Target, the bacterial addiction module toxin RelE: MESIRIYKLKWFKRWASKEGLSDSLLKLAIAEMQQGLVDADLGANVYKKRVPLLGQGKSRSLRTLIAFQVDNKAFFIYGFSKSTRSNVSVKELKSLKLLAKELLNYSEEKLKKAIDSGSIEEVR

Starting design, a 67-residue minibinder: DPNAPFKKAKDFKSLLRAAKRVYRRLYRMPGLDPDDEQYVGAKIFLKVLLGYDDDELEPIAFEDDDE

Here is the predicted structure of the unmutated complex.
Amino acid sequence: MESIRIYKLKWFKRWASKEGLSDSLLKLAIAEMQQGLVDADLGANVYKKRVPLLGQGKSRSLRTLIAFQVDNKAFFIYGFSKSTRSNVSVKELKSLKLLAKELLNYSEEKLKKAIDSGSIEEVR
Amino acid sequence: DPNAPFKKAKDFKSLLRAAKRVYRRLYRMPGLDPDDEQYVGAKIFLKVLLGYDDDELEPIAFEDDDE
Repeated sequence: MESIRIYKLKWFKRWASKEGLSDSLLKLAIAEMQQGLVDADLGANVYKKRVPLLGQGKSRSLRTLIAFQVDNKAFFIYGFSKSTRSNVSVKELKSLKLLAKELLNYSEEKLKKAIDSGSIEEVR
Repeated sequence: DPNAPFKKAKDFKSLLRAAKRVYRRLYRMPGLDPDDEQYVGAKIFLKVLLGYDDDELEPIAFEDDDE
């Protein structure tokens, strides 16, 4: 089986860099999700996944929102720590679900254009 | 449907354009409802696509329209 394709949206890339959330940790999170290990199924192929920071244990973990389909693609679209907010709002989540639906239905041509424009970055 | 402009976009450039138009229109309206679904949706799309925080979004409200 071919490996799943993993992407980061521009805001997430910037945020992950500030938080010290490496691409290696993102890949591990997706590998776990491929096995069904998610922290919440938010609907419309949007999942919440906690990612522990290296050397900090589970008490210091980040929450990520991922547009994800098994054996297809994973897009990291948003993230936060509990110190900044407890959750996204219902209205924010509604909009993120629309974006997730578009992302998961993008052709390889649309993905290439998004990557070339800098809106999306592939994780390795 | 308040999210209709976003559903018709065919790529990220089109999504960005739609989000900017909605954001400018609603930001400029007297009596803006900060919980309006279109406004909240446009803000989160701009943040996600541009990589901006809320403070960085305000200048967009005063840019010229794309057309």

The site centred on RelE's helical stretch from K91 to L103, flanked by L9, W11, R14 and K18 on one side and Y106, K110, A114, S119 and I120 on the other. Binder helices 1 and 3 lay against the central stretch, the end of helix 3 and the following loop reached the W11 side, and helix 2 met the Y106 side. All structures and binding effects here, however plausible, were computed rather than measured. Mutations always refer to the binder, and each design was built on and compared with the best one so far, which I'll call the working design.

The first mutation, Y52M, replaced a loop tyrosine that made a backbone hydrogen bond to RelE's W11. In silico, it raised affinity, and it entered the working design. Methionine kept that bond, while binder V48 picked up target I77 and binder F45 lost target L99. A slimmer, more flexible side chain may have let this end of helix 3 settle more comfortably.

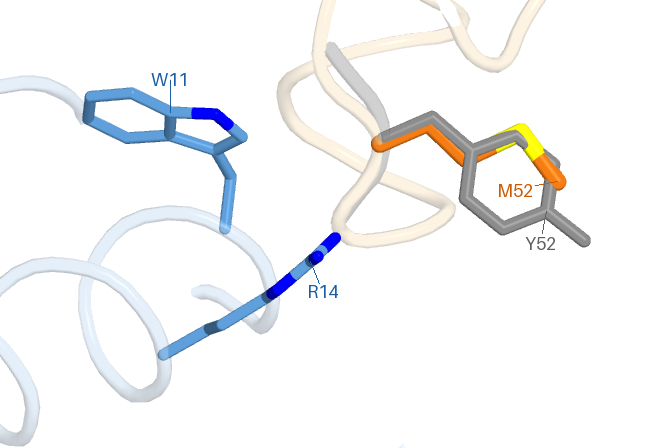
Y52M beside RelE's W11 and R14, with the old side chain gray, the new one orange and target residues blue. These views use one predicted model apiece and draw its polar contacts as dashes; the text goes by what most predictions agree on, which may be fewer bonds.

K10Y changed a lysine in the loop before helix 2, which had a backbone hydrogen bond to target K110. If I had to sum up the prediction, it'd be much worse. The bond survived, but binder K7 came away from target L98, so the ring may have disturbed the seating of helix 1.

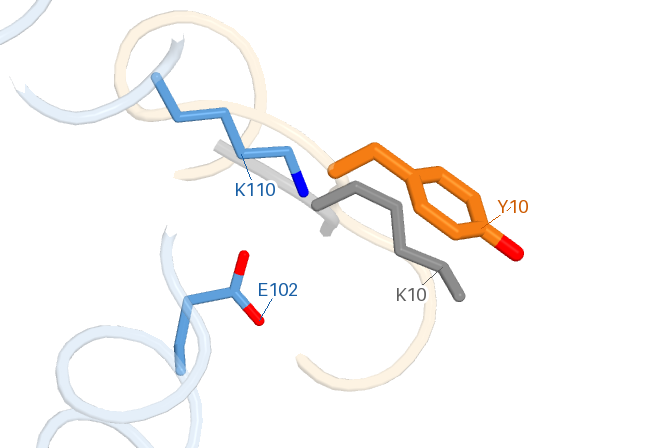
K10Y with RelE's E102 and K110.

M52W put tryptophan in place of the new methionine, with its backbone bond to target W11. Predicted binding went down. The tryptophan lost that bond and only grazed RelE's W11 and R14, although binder K47 now leaned on W11. With tyrosine also trailing methionine, this loop position seemed ill suited to large rings.

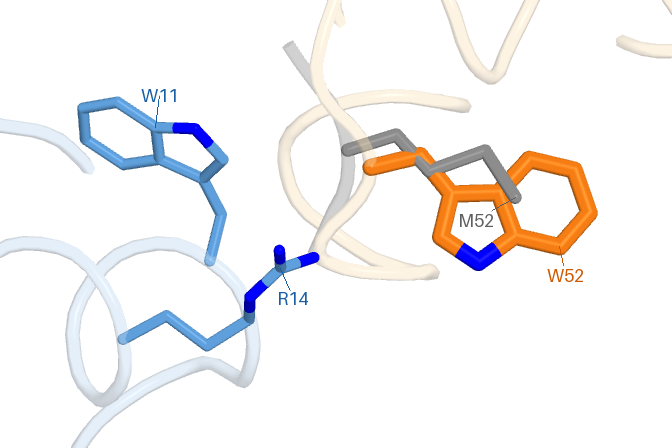
M52W near RelE's W11 and R14.

V48I/M52Y restored the loop tyrosine and enlarged a helix 3 valine that sat against target L9 and I77, bonded backbone to backbone with W11. The pair sharply reduced predicted affinity, and the binder could not be placed reliably. An extra methyl group may have crowded a close backbone approach, but tyrosine was already the poorer choice at 52, so I couldn't separate the effects.

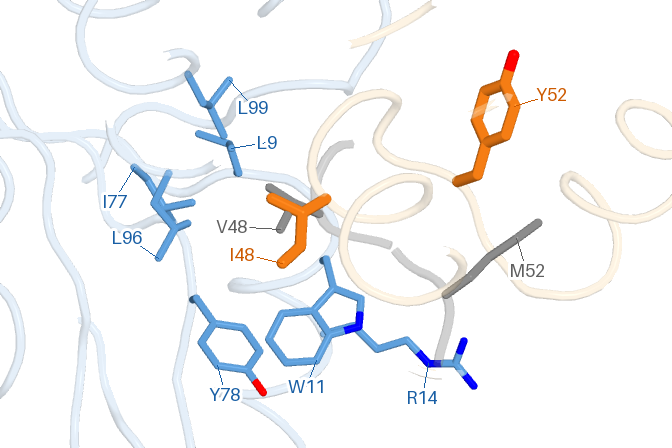
V48I/M52Y among RelE residues including L9, W11, R14 and I77.

D35W/V48I combined the same valine mutation with replacement of a loop aspartate that had a backbone hydrogen bond to target K91. This binder was predicted to stick far less well than the working design, again without a trustworthy binding mode. Suspicion fell on the shared isoleucine, though it was never tried alone and the tryptophan could have done its own damage.

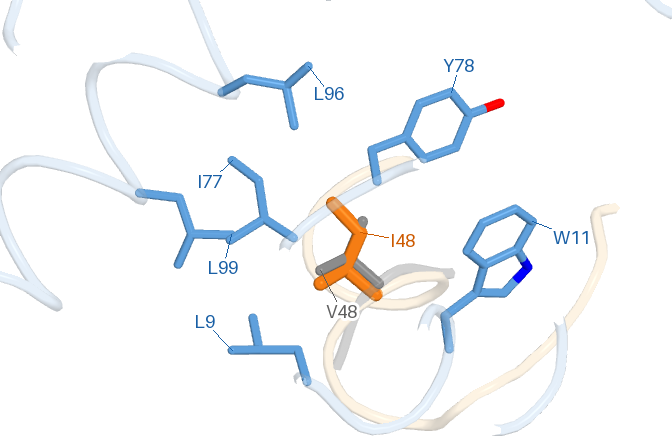
V48I with RelE's L9, W11, I77, Y78, L96 and L99.

D53L/E56H removed two acidic side chains. Binder D53, in the loop, hydrogen-bonded to target W11 and formed a salt bridge with K18, while binder E56 in helix 4 paired with target R14. In silico, affinity fell steeply. The docking was too uncertain to read contacts from, but taking negative charge away from a basic patch was a plausible cause.

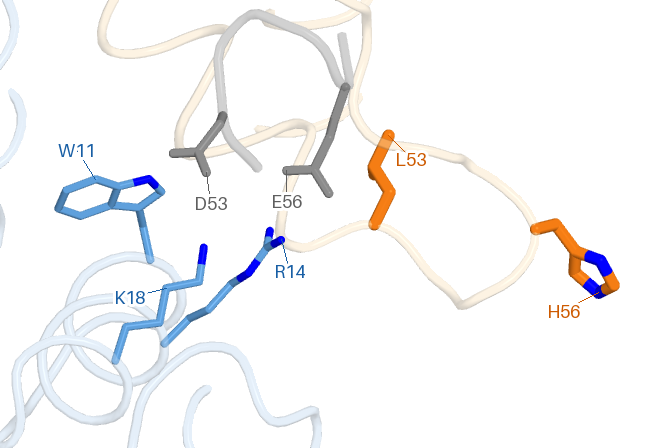
D53L/E56H laid onto the earlier design's pose, beside RelE's W11, R14 and K18.

V40F enlarged a helix 3 valine resting on target K91 and E92. In short, the prediction was far worse. Phenylalanine touched the same residues, but contacts shifted elsewhere: binder D35 gained a salt bridge to target K91, binder V48 traded target I77 for L99, and binder F45 replaced K7 on target L98. I suspect the ring levered helix 3 out of position.

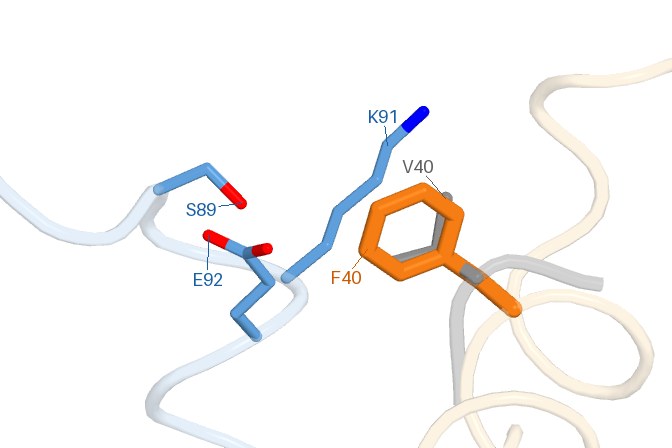
V40F against RelE's S89, K91 and E92.

K7Y replaced the helix 1 lysine lying against target L98. Computed binding went down. Tyrosine still met L98, and helix 3 even added contacts, but binder F12 lost its backbone hydrogen bond to target Y106. Making room for the ring may have cost more at that anchor than it returned elsewhere.

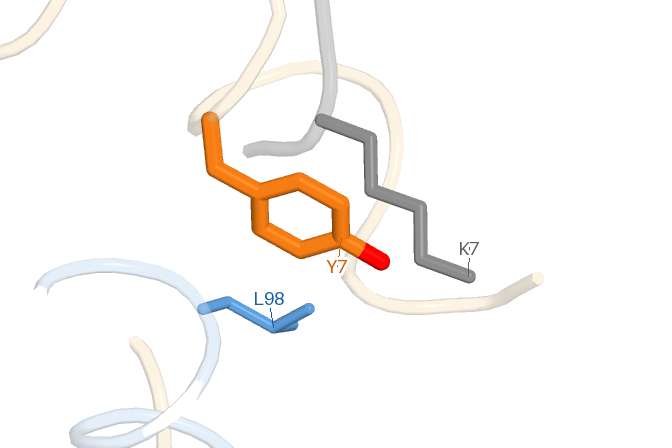
K7Y beside RelE's L98.

D11I changed the loop aspartate just before helix 2, which only brushed target Y106. The substitution greatly reduced predicted affinity and left no dependable model of the complex. So light a contact didn't explain that. Aspartate often caps the start of a helix, which isoleucine cannot do, so the damage may have been to the binder's own structure.

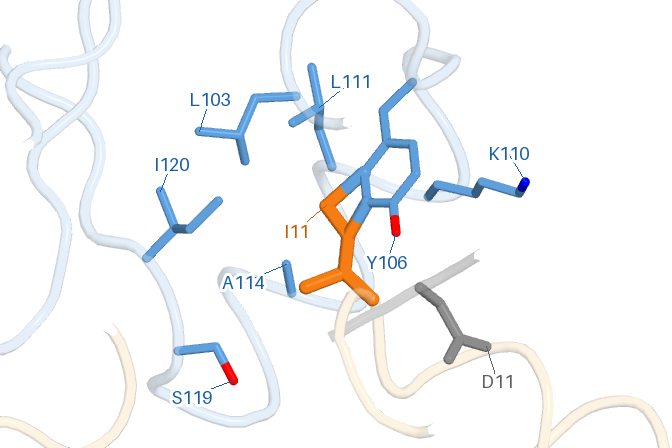
D11I with RelE residues including Y106, K110 and A114.

K10V returned to the loop lysine with the backbone bond to target K110. This binder was expected to stick about as well as the working design, and the mutation wasn't kept. Valine preserved the bond, and binder N3 gained a hydrogen bond to the backbone of target K94. The lysine's charge thus looked dispensable, pointing to the ring as the trouble in K10Y.

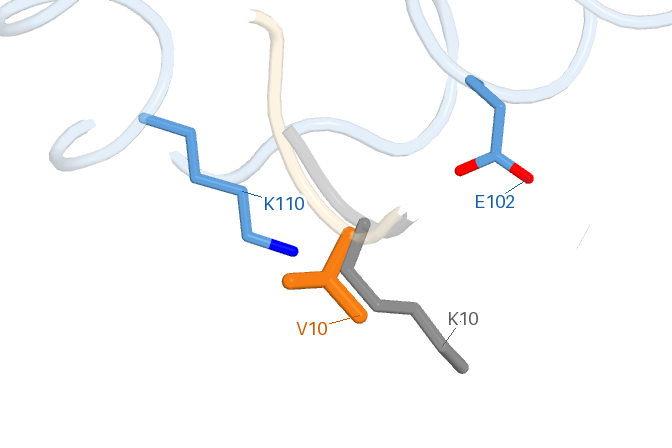
K10V with RelE's E102 and K110.

K7G/D53G stripped off both the side chain lying on target L98 and the one engaging target W11 and K18. In silico, it lowered affinity a great deal. Binder G7 merely skimmed target E102, and G53 held no lasting contact. Lost interactions and glycine's extra flexibility could have contributed at either position.

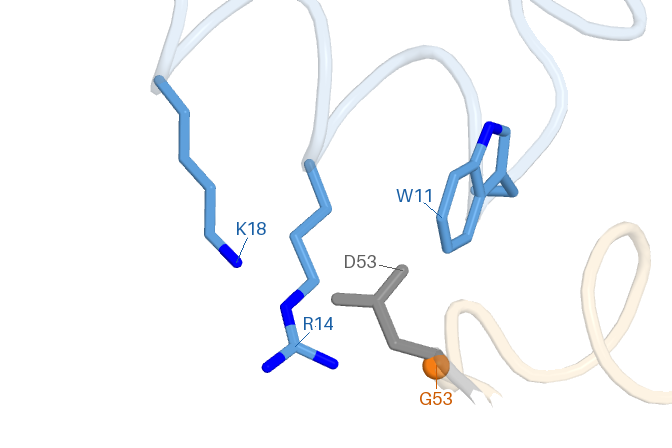
D53G near RelE's W11, R14 and K18.

S14E altered a helix 2 serine with no consistent contact with RelE. In a word, the prediction was neutral, and serine stayed. Glutamate found no partner either, presumably because this position lay too far from the target for its charge to matter.

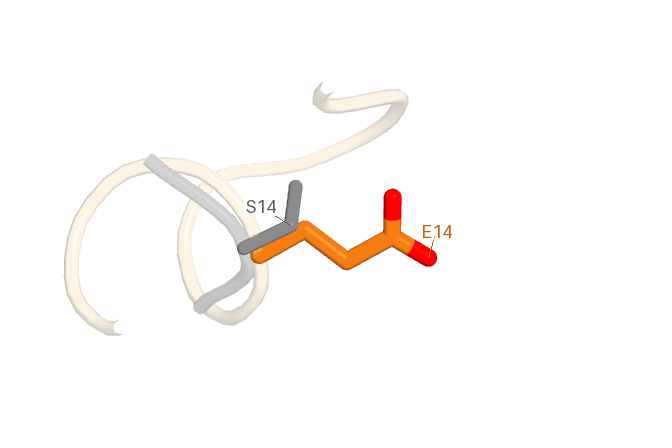
S14E, with no RelE residue close enough to draw.

D53Y changed only the aspartate that bonded to target W11 and K18. Predicted binding dropped sharply, with no convincing placement of the binder. Unlike the earlier pairs, this isolated position 53. Taken with the leucine and glycine designs, it suggested a need for a small, charged hydrogen-bond acceptor there.

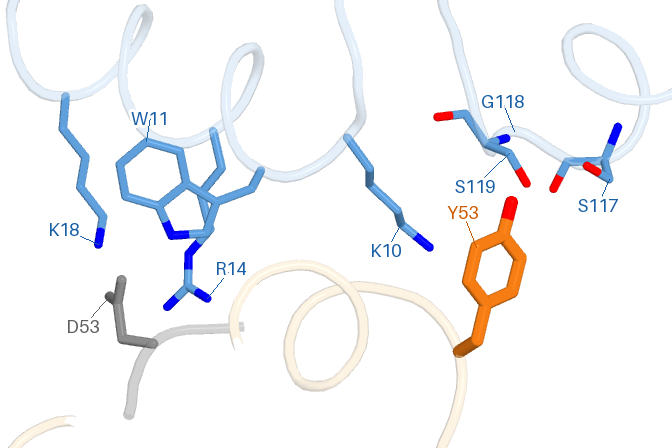
D53Y laid onto the earlier design's pose, with RelE residues including W11, R14 and K18.

A9Y enlarged a loop alanine that just reached target E102. The substitution reduced modelled affinity. Tyrosine made fuller contact with E102, and binder L49 gained target L99, so the contacts offered no clear explanation. Covering a glutamate with a ring may have cost it some hydration.

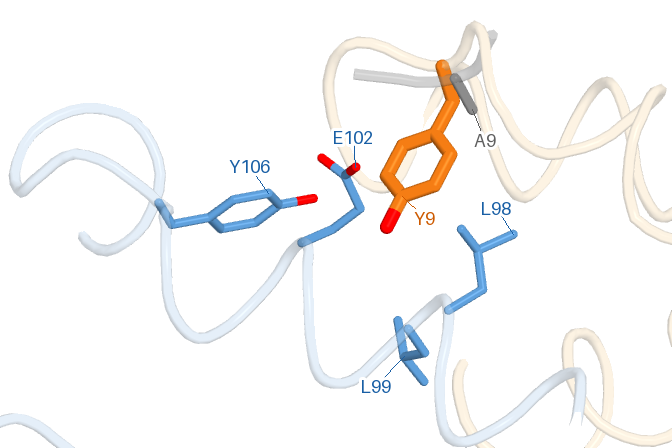
A9Y among RelE's L98, L99, E102 and Y106.

L49A trimmed a helix 3 leucine in light contact with target L9, K10 and L99. This binder was predicted to hold on far more weakly than the working design. Alanine grazed only K10 of RelE and, despite some new contacts, binder K7, F45 and D53 lost target L98, S95 and K18, respectively. Such scattered changes suggested that the leucine supported the shape of the whole binding face.

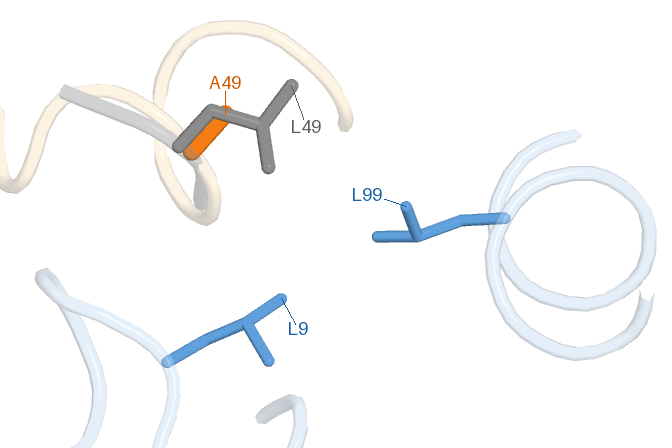
L49A beside RelE's L9 and L99.

F12L/L16I changed two helix 2 residues. Binder F12 nestled among target L103, Y106, A114, S119 and I120, while L16 had no regular partner on RelE. In silico, the pair raised affinity, and both mutations joined Y52M in the working design. Binder L12 kept the backbone bond to Y106 and those neighbours except I120, and I16 brushed target S119. Binder L49 settled onto target L9, while binder D53 lost its salt bridge to target K18. Helix 2 may have fitted this largely hydrophobic patch better, but neither mutation could be credited alone.

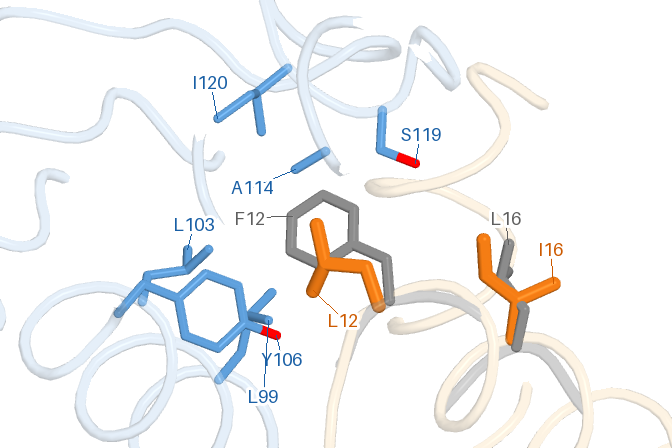
F12L/L16I with RelE's L99, L103, Y106, A114, S119 and I120.

N3L replaced a helix 1 asparagine that by then made only glancing contact with target K94 and S95. My one-word summary of the prediction would be better, and the mutation was kept. Leucine lay against RelE's K94 and L98, while binder I44, F45 and V48 gained target E92, L99 and L96, respectively. A nonpolar, helix-friendly residue probably suited the target's leucine and the hydrocarbon stem of its lysine.

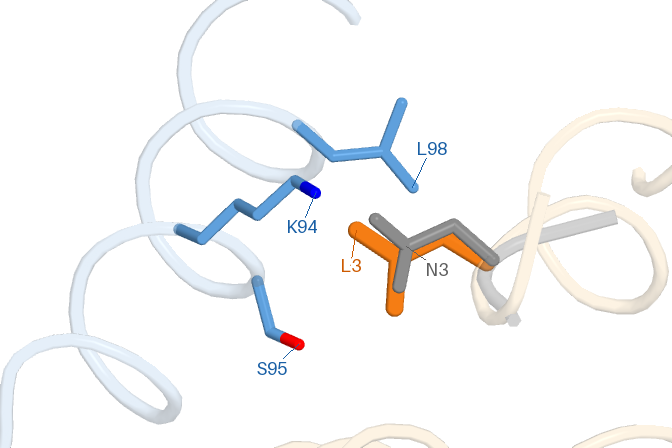
N3L beside RelE's K94, S95 and L98.

The best design overall carried N3L/F12L/L16I/Y52M and was predicted to bind far better than the start: DPLAPFKKAKDLKSLIRAAKRVYRRLYRMPGLDPDDEQYVGAKIFLKVLLGMDDDELEPIAFEDDDE

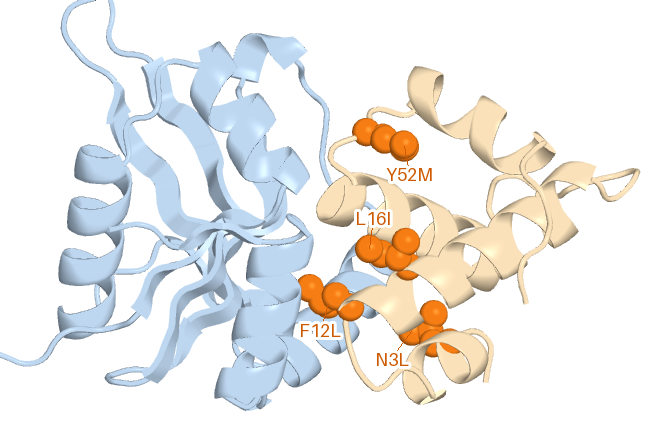
The final complex, with RelE pale blue, the binder pale orange and the side chains that differ from the start as orange spheres.

For a binder to this face of RelE, the predictions favored moderately sized aliphatic side chains on the hydrophobic patches: leucine at 3 against target K94 and L98, and leucine at 12, together with isoleucine at 16, by target L103, Y106 and A114. Binder helix 3 carried the middle of the interface through V40, I44, F45, V48 and L49. It did best with small valines at 40 and probably 48 and a full leucine at 49, while 44 and 45 were never varied.

Around that core, the predictions favored flexible methionine at 52, aspartate at 53 for the hydrogen bond to target W11, and aspartate at 11, possibly as a helix cap. I'd also keep binder K7 on target L98 and binder E56 opposite target R14, though E56 was never changed alone. Valine at 10 and glutamate at 14 were tolerated. The things to avoid were stripping side chains from supporting positions and adding aromatic bulk, since every design that introduced phenylalanine, tyrosine or tryptophan was predicted to bind less well, even when it gained contacts.